Refining a minibinder against a ketopantoate reductase family protein

A phenylalanine on a strand of the target meets a strand, a loop and a helix of the starting minibinder. The target is a ketopantoate reductase family protein from Bacillota, possibly just one domain of it, and the binder is 70 residues long. All structures and binding effects described here are predicted by computation, not measured.

Target sequence: MRILIYGAGVIGSLYAVLLKEAGYDTTIYARGHRLEALQNQGLLYKKNNIIKKVDIKVIDYLQDNDIYDFIFSLSL

Starting binder: EREVVPVRVEIVDDGGRLVEASLYVTMRPGRVSPLREIRDDLKKKYADDELKRYAEQLTIKIDAALKALQ

Here is the predicted structure of the unmutated complex.
């Protein structure tokens, strides 16, 4: 089962962490500086005052043949 | 073929300030049971975790999407 988080803002990144750490195959869509940060540093979050890294799949373009069971899109 | 379930949830933060966030769930047909499993797994995973509060925000939005599908 494949999950895409469409957007790598604060909320989207948080939800990607939650799903990935729960054992789900999770991918995040990002562009620009956020894309570069994710590719170079991975997905970082803070827990118990320690910076942790999640190794997450990142895409900057959704191919027609790249099929997800769920796409979670976020808006504030 | 996909279904889009627009869900709008208002969340009160620690300062008492109302924060509005929307989640849109796009899924393949027949994915209601897997979506419910995701919600339940998140509840179990984070029950005693520092991130419990954020997992609850996500599970509330997933639950709203599940209810909209009924």
């Amino acid at each position: 089962m494949r999950i895409l988080i469409y957007g790598a803002g604060v909320i989207g990144s948080l939800y990607a962490v939650l799903l990935k750490e729960a054992g789900y195959d999770t991918t995040i869509y990002a562009r620009g500086h956020r894309l570069e940060a994710l590719q170079n540093q991975g997905l970082l979050y803070k827990k118990n005052n320690i910076i942790k890294k999640v190794d997450i799949k990142v895409i900057d373009y959704l191919q027609d043949n790249d099929i997800y069971d769920f796409i979670f899109s976020l808006s504030l | 073929e996909r279904e889009v379930v627009p869900v709008r949830v208002e969340i009160v933060d620690d300062g008492g300030r109302l924060v509005e966030a929307s989640l849109y769930v796009t899924m393949r047909p027949g994915r209601v049971s897997p979506l419910r499993e995701i919600r339940d797994d998140l509840k179990k995973k984070y029950a005693d975790d520092e991130l419990k509060r954020y997992a609850e925000q996500l599970t509330i939005k997933i639950d709203a999407a599940l209810k909209a599908l009924q």

The binder's second strand pairs with the target strand running from Phe70 to Ser75, while its two helices reach the target helix carrying Tyr15 and Leu18. Every substitution is made in the binder, on the running best, which at first is the starting design.

Candidate 1. Serine 22 to threonine comes with proline 34 to alanine. The serine packs against target Ser75 and shares a backbone hydrogen bond with it; the proline rests on target Phe70. The variant's predicted grip on the target tightens, and it becomes the running best, carrying both substitutions forward. Thr22 keeps only the backbone bond, Ala34 still meets Phe70, and the binder's Arg28 and Lys61 gain packing on target Tyr68 and Tyr15, respectively. Threonine suits strands and alanine suits helices, so either may steady the fold.

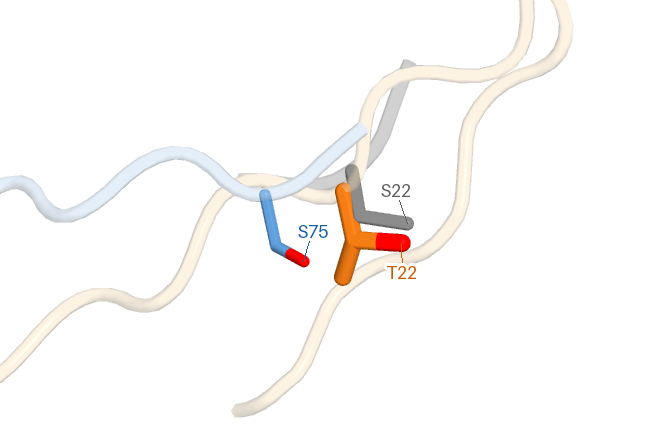
Serine 22 to threonine beside target Ser75, with the old side chain gray, the new one orange and the target blue. These views use one predicted model apiece and draw its polar contacts as dashes; the text goes by what most predictions agree on, which may be fewer bonds.

Candidate 2. Aspartate 14 to glutamate alters a loop residue with no steady target contact, and leucine 51 to aspartate replaces one lying against target Leu18 and Tyr45. Versus the running best, this pair is predicted to bind about equally well, so it is not kept. Asp51 forms a salt bridge with target Lys47, while the binder's Ala55 and Leu58 lose target Leu18. The charge pair may offset the lost hydrophobic packing.

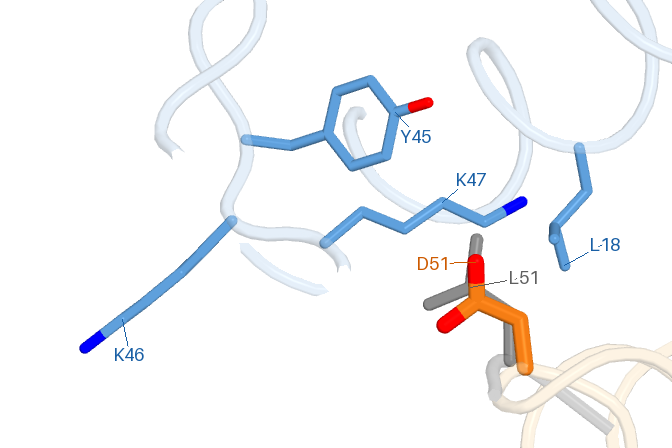
Leucine 51 to aspartate, with target Leu18, Tyr45, Lys46 and Lys47.

Candidate 3. Threonine 26 to isoleucine joins tyrosine 54 to histidine. The threonine's backbone bonds to target Ile71, and the tyrosine lies on target Leu14. The variant shows essentially unchanged predicted binding and is set aside. Ile26 keeps the bond and adds packing on Ile71, while His54 still covers Leu14. Each probably preserves the useful shape, branched at 26 and a flat ring at 54.

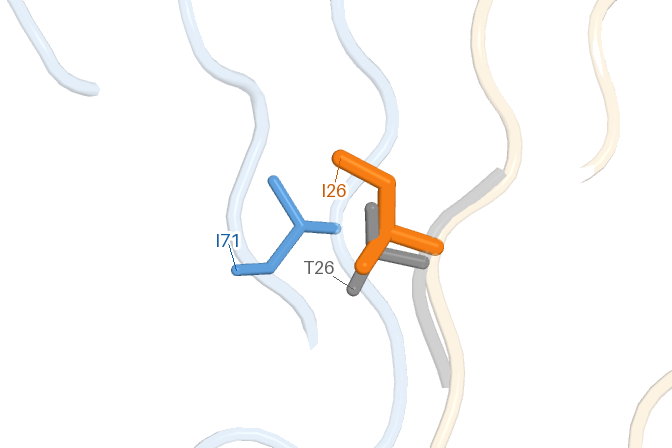
Threonine 26 to isoleucine beside target Ile71.

Candidate 4. The substitutions are valine 4 to threonine, tyrosine 24 to threonine and threonine 59 to alanine. Only the tyrosine steadily touches the target, through packing and a backbone bond at Ser73. Here computed binding is on par with that of the running best, which stays. Thr24 gives up the packing but retains the bond, suggesting that strand pairing matters more than the ring.

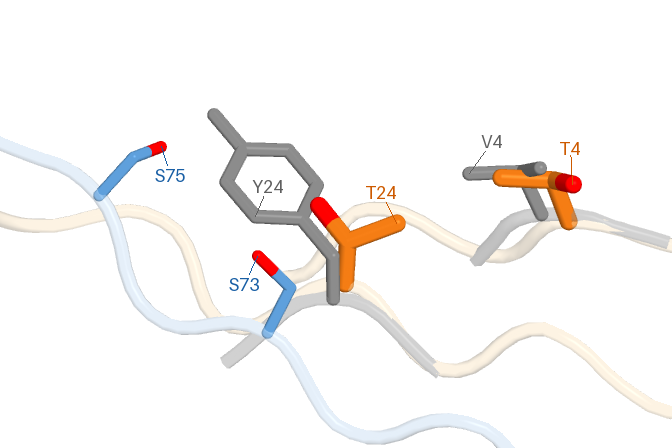
Tyrosine 24 to threonine and valine 4 to threonine, with target Ser73 and Ser75.

Candidate 5. Tyrosine 24 to threonine now accompanies leucine 51 to aspartate, replacing side chains that touch target Ser73 and target Leu18 and Tyr45, respectively. The modelled grip neither tightens nor loosens appreciably, and neither substitution is kept. The backbone bond to Ser73 survives and the salt bridge to target Lys47 returns, so both positions appear to tolerate small polar residues.

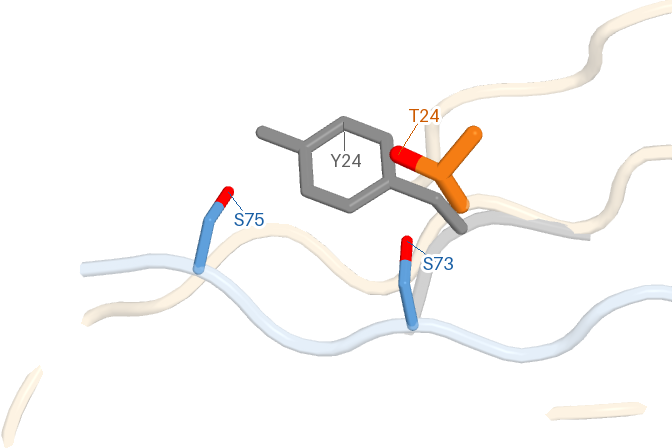
Tyrosine 24 to threonine, with target Ser73 and Ser75.

Candidate 6. Methionine 27 to lysine changes a strand residue resting on target Phe70, and leucine 42 to threonine a helix residue against target Leu18 and Leu19. Versus the running best, the pair is predicted to bind far worse and is dropped. No reliable bound arrangement emerges, so new contacts cannot be read. Either a charge beside Phe70 or a shorter, polar residue beside the leucines could spoil the hydrophobic fit.

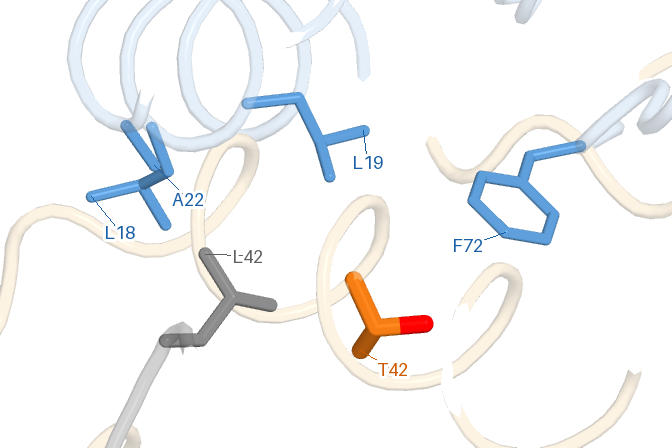
Leucine 42 to threonine, laid onto the earlier design's pose, with target Leu18, Leu19, Ala22 and Phe72.

Candidate 7. Arginine 2 to leucine, arginine 28 to tyrosine and alanine 55 to phenylalanine arrive together. Arg2 only grazes the target, Arg28 lies along target Ile67, Tyr68 and Asp69 with a backbone bond to the last, and Ala55 touches target Leu18. The variant shows much poorer predicted binding and is discarded. Tyr28 retains only Ile67; Phe55 meets Leu18, but the binder's Leu42 no longer does. Lost loop contacts and crowding around Leu18 are both plausible causes.

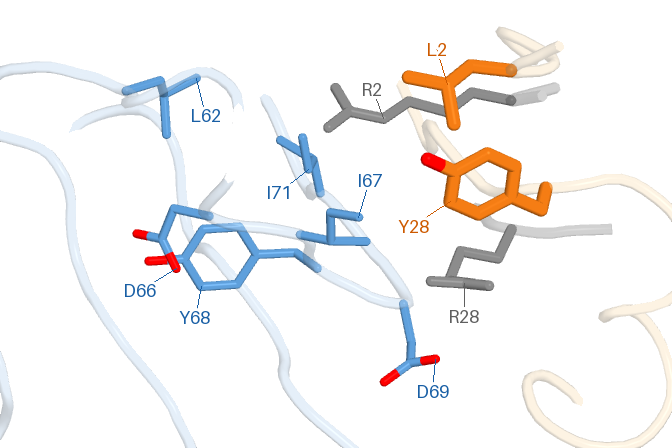
Arginine 28 to tyrosine and arginine 2 to leucine, with target residues including Ile67, Tyr68 and Asp69.

Candidate 8. Threonine 22 to serine and tyrosine 24 to proline alter residues whose backbones bond to target Ser75 and Ser73, respectively. This variant's computed binding is weaker than that of the running best, which stands. The binder shifts: Ser22 loses its bond, and its Leu23 and Leu35 leave target Phe72. Pro24 keeps a backbone bond to Ser73, but proline lacks an amide hydrogen and fits strands poorly, so it may distort the pairing. The serine could also contribute.

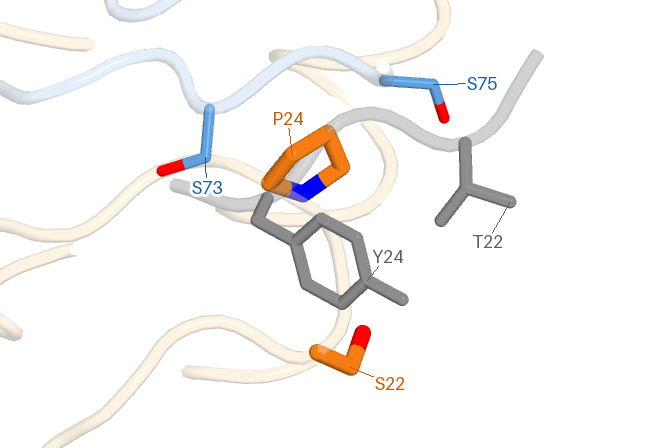
Tyrosine 24 to proline and threonine 22 to serine, with target Ser73 and Ser75.

Candidate 9. This combines tyrosine 24 to glutamine, glutamate 37 to tyrosine and leucine 51 to tyrosine. The old residues respectively meet target Ser73, brush target Tyr24, and lie against target Leu18 and Tyr45. The predicted grip stays about the same, and nothing is carried forward. The new Tyr51 also reaches target Leu14, Lys46 and Lys47, hydrogen bonding to the Lys46 backbone. However, the binder's Leu42 and Ala55 lose target Leu18, which may cancel the gain.

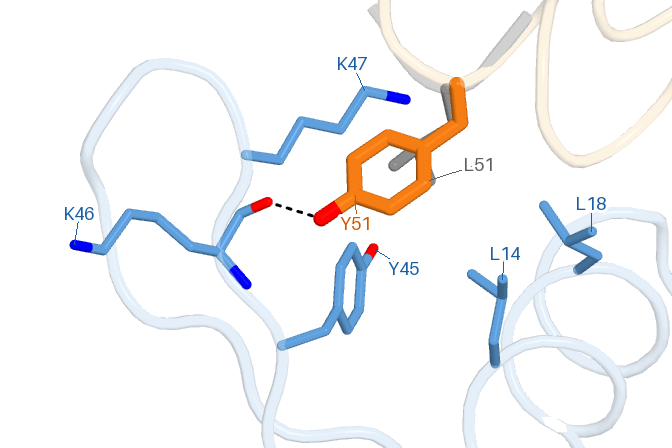
Leucine 51 to tyrosine, with target Leu14, Leu18, Tyr45, Lys46 and Lys47.

Candidate 10. Leucine 35 to lysine replaces a contact with target Phe70 and Phe72, and leucine 58 to valine one with target Tyr15 and Leu18. Versus the running best, the pair is expected to bind far worse and is rejected. The model finds no dependable placement for the binder. Burying a charge against the phenylalanines would likely be costly, though this pair alone cannot exclude the valine.

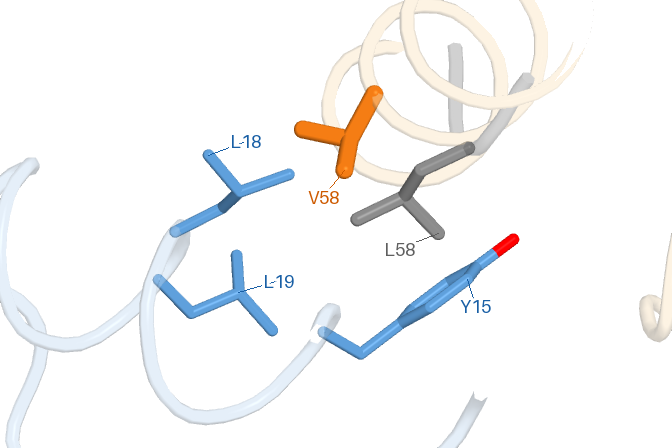
Leucine 58 to valine, with target Tyr15, Leu18 and Leu19.

Candidate 11. Lysine 45 to glutamine is paired with lysine 61 to glutamate. The first lysine touches target Ala22; the second packs against and hydrogen bonds to target Tyr15. The variant shows little change in predicted binding, leaving the running best in place. Gln45 adds a bond to the backbone of target Glu21, and Glu61 keeps both interactions with Tyr15. Neither positive charge seems essential.

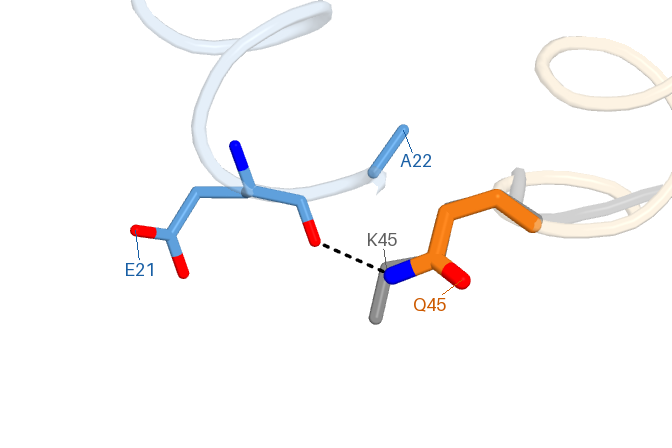
Lysine 45 to glutamine, with target Glu21 and Ala22.

Candidate 12. Arginine 2 to methionine changes a marginal contact near target Ile67, while leucine 35 to methionine changes a residue spanning target Phe70 and Phe72. Modelled binding here is weaker than that of the running best, so both are dropped. Met2 remains marginal, and Met35 touches only Phe70. Flexible methionine may fill this space less snugly than leucine, although losing the arginine could matter too.

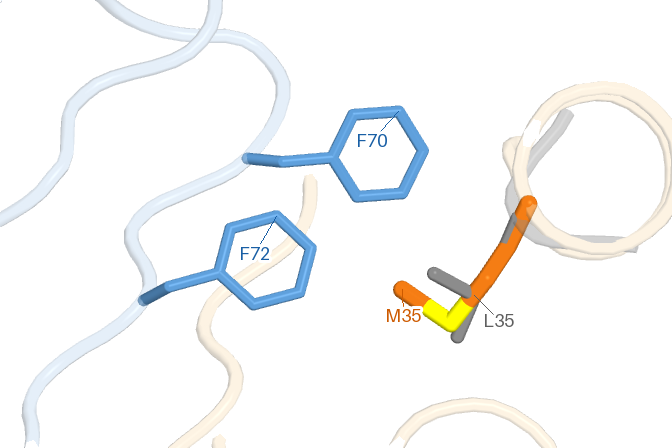
Leucine 35 to methionine, with target Phe70 and Phe72.

Candidate 13. Isoleucine 11 to lysine alters a residue just brushing the target's own Ile11, and leucine 58 to valine again shortens the side chain on target Tyr15 and Leu18. The predicted grip is neither clearly tighter nor looser, and the pair is not kept. Lys11 makes no steady contact, while Val58 holds both partners and adds target Leu14. That tolerance points to Lys35 as the likelier problem in candidate 10.

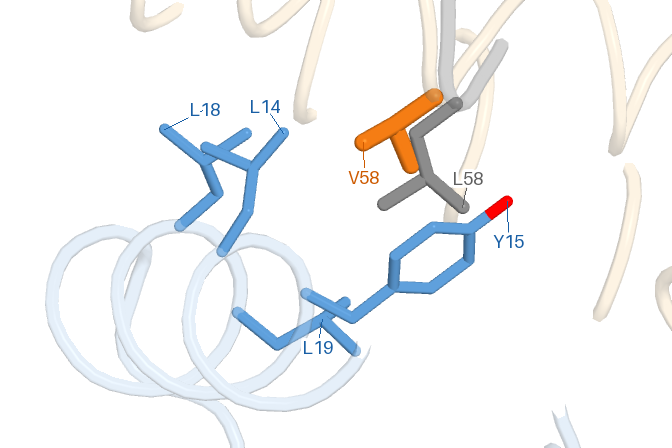
Leucine 58 to valine, with target Leu14, Tyr15, Leu18 and Leu19.

Candidate 14. The substitutions are glutamate 20 to arginine, valine 25 to alanine and aspartate 41 to tyrosine. The glutamate skims target Ser75 and Leu76, the valine sits on target Phe72, and the aspartate packs and hydrogen bonds with target Tyr24. Versus the running best, this trio is predicted to bind far worse and is discarded. Ala25 meets target Phe70 instead of Phe72, and Tyr41 packs on target Ala22 and Tyr24 without the hydrogen bond. A cavity beside Phe72, the missing bond, or both may be responsible.

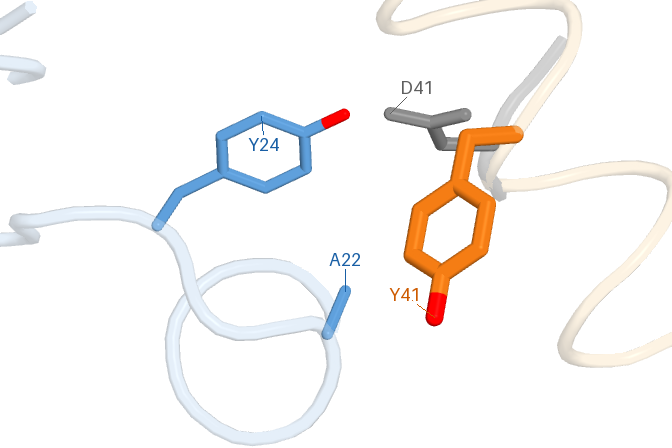
Aspartate 41 to tyrosine, with target Ala22 and Tyr24.

Candidate 15. Tyrosine 24 to phenylalanine comes with lysine 45 to tyrosine and lysine 61 to tyrosine, at residues touching target Ser73, Ala22 and Tyr15, respectively. The variant shows better predicted binding and becomes the running best, with all three carried forward. Phe24 keeps the backbone bond and packs on target Ser75. The binder's Tyr45 covers target Glu21 and Ala22 and bonds to the Glu21 backbone, while Tyr61 hardly reaches Tyr15. The binder's Ile11 and Ala21 also gain target Leu76, though its Leu35 leaves target Phe72. Broader packing at the edges may help, but no substitution can be credited alone.

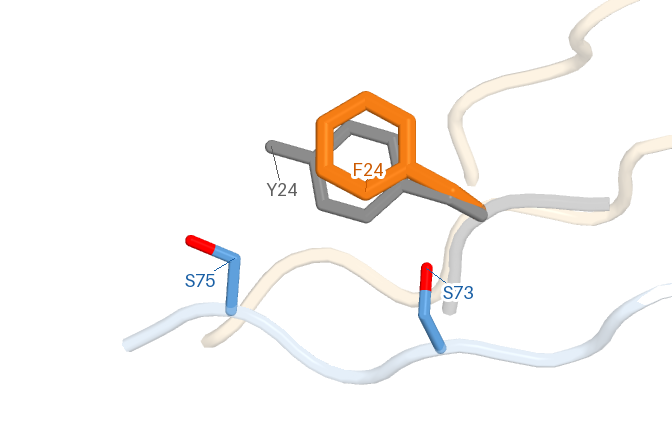
Tyrosine 24 to phenylalanine, with target Ser73 and Ser75.

Candidate 16. Phenylalanine 24 to threonine, threonine 26 to isoleucine and tyrosine 54 to histidine replace residues packed on target Ser75, Ile71 and Leu14, respectively. This variant's computed binding is on par with that of the running best, which remains. The Ser75 packing goes, but the backbone bonds to target Ser73 and Ile71 persist, and His54 stays on Leu14. Intact strand pairing again seems to be what counts.

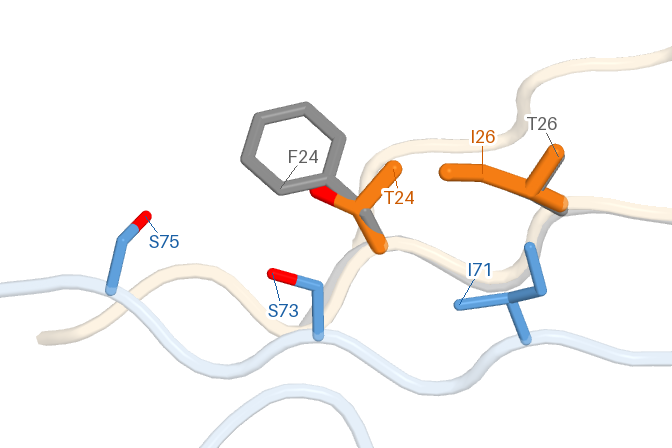
Phenylalanine 24 to threonine and threonine 26 to isoleucine, with target Ile71, Ser73 and Ser75.

Candidate 17. Isoleucine 11 to valine trims a side chain now touching target Ile11 and Leu76, while aspartate 14 to glutamate lengthens one without a steady contact. The modelled grip is about as tight as before, and neither is adopted. Val11 loses Leu76 and Glu14 reaches target Val10, probably a minor trade at the rim.

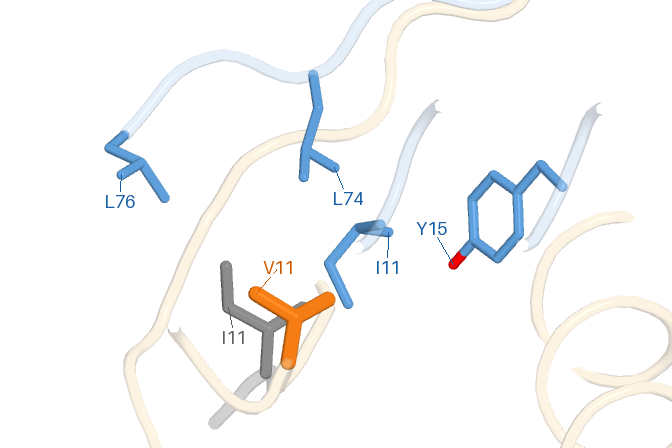
Isoleucine 11 to valine, with target Ile11, Tyr15, Leu74 and Leu76.

Candidate 18. Methionine 27 to leucine joins alanine 55 to serine and tyrosine 61 to histidine. The methionine rests on target Phe70, while the others only graze target Leu18 and Tyr15, respectively. Versus the running best, the trio is predicted to bind far worse and is dropped. Leu27 still meets Phe70 and His61 gains a hydrogen bond to Tyr15, although the binder's Ile11 and Ala21 lose target Leu76. These contacts do not readily explain so large a decline.

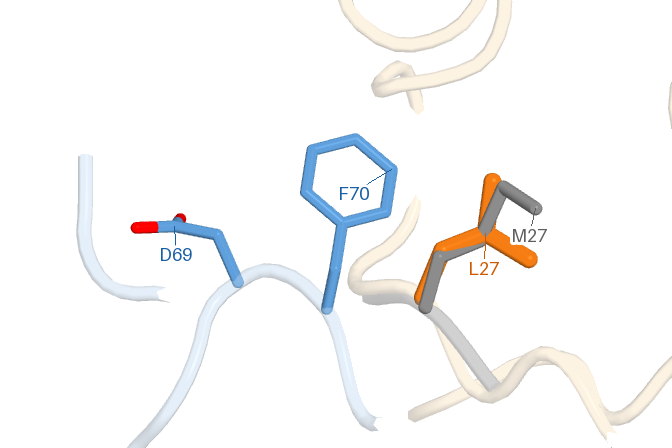
Methionine 27 to leucine, with target Asp69 and Phe70.

Candidate 19. Phenylalanine 24 to threonine and tyrosine 54 to histidine change the rings lying on target Ser75 and Leu14, respectively. The variant shows roughly unchanged predicted binding, and the running best stands. Thr24 keeps its backbone bond to target Ser73, and His54 keeps Leu14. This suggests that the gain in candidate 15 does not depend on the Phe24 ring.

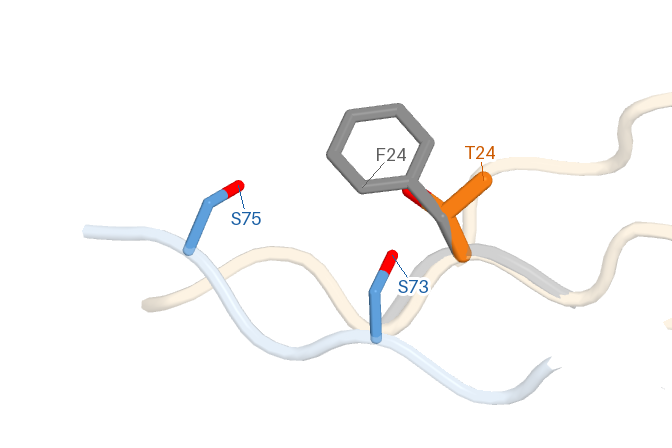
Phenylalanine 24 to threonine, with target Ser73 and Ser75.

The overall best is candidate 15, predicted to bind far better than the starting design. It carries Thr22 and Ala34 from candidate 1, together with Phe24, Tyr45 and Tyr61, and its interface is modelled with confidence.

Final binder: EREVVPVRVEIVDDGGRLVEATLFVTMRPGRVSALREIRDDLKKYYADDELKRYAEQLTIYIDAALKALQ

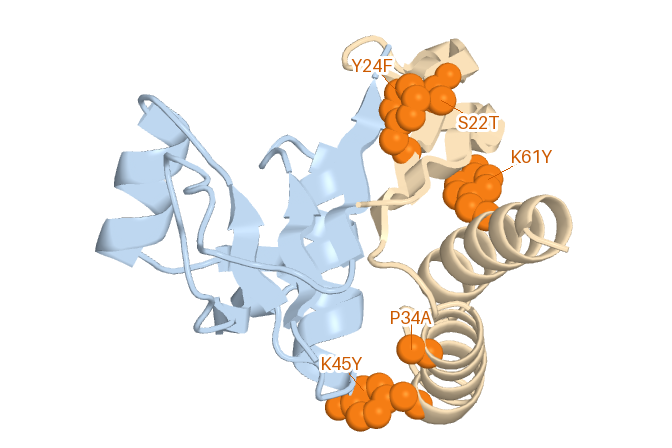
The final complex, with the target pale blue, the binder pale orange and side chains that differ from the start as orange spheres.

For this target, the predictions favor a regular binder strand whose positions 22, 24 and 26 make backbone bonds to target Ser75, Ser73 and Ile71. Threonine suits 22, and 24 accepts aromatic or polar side chains. Beside that strand, they favor hydrophobic cover for target Phe70 and Phe72 from the binder's Leu23, Val25, Met27, Ala34, Leu35 and Ile38, and for target Leu18 from its Leu42, Tyr46 and Leu58.

Around this core, the favored design places Arg28 along the target loop, Asp41 against target Tyr24, and Arg31 and Asp49 in salt bridges with target Asp69 and Lys47. Its Tyr45 lies over target Glu21 and Ala22. Binder positions 11, 14, 51 and 54 look forgiving, and extra contacts there come with no clear predicted gain.

The predictions argue against proline in the pairing strand, lysine beside the target phenylalanines, and smaller side chains at binder positions 25 and 42. They also advise caution in replacing the binder's Arg2, Met27, Arg28, Leu35, Asp41 or Ala55. Because these substitutions always come in combination, each warning is an inference about a likely contributor.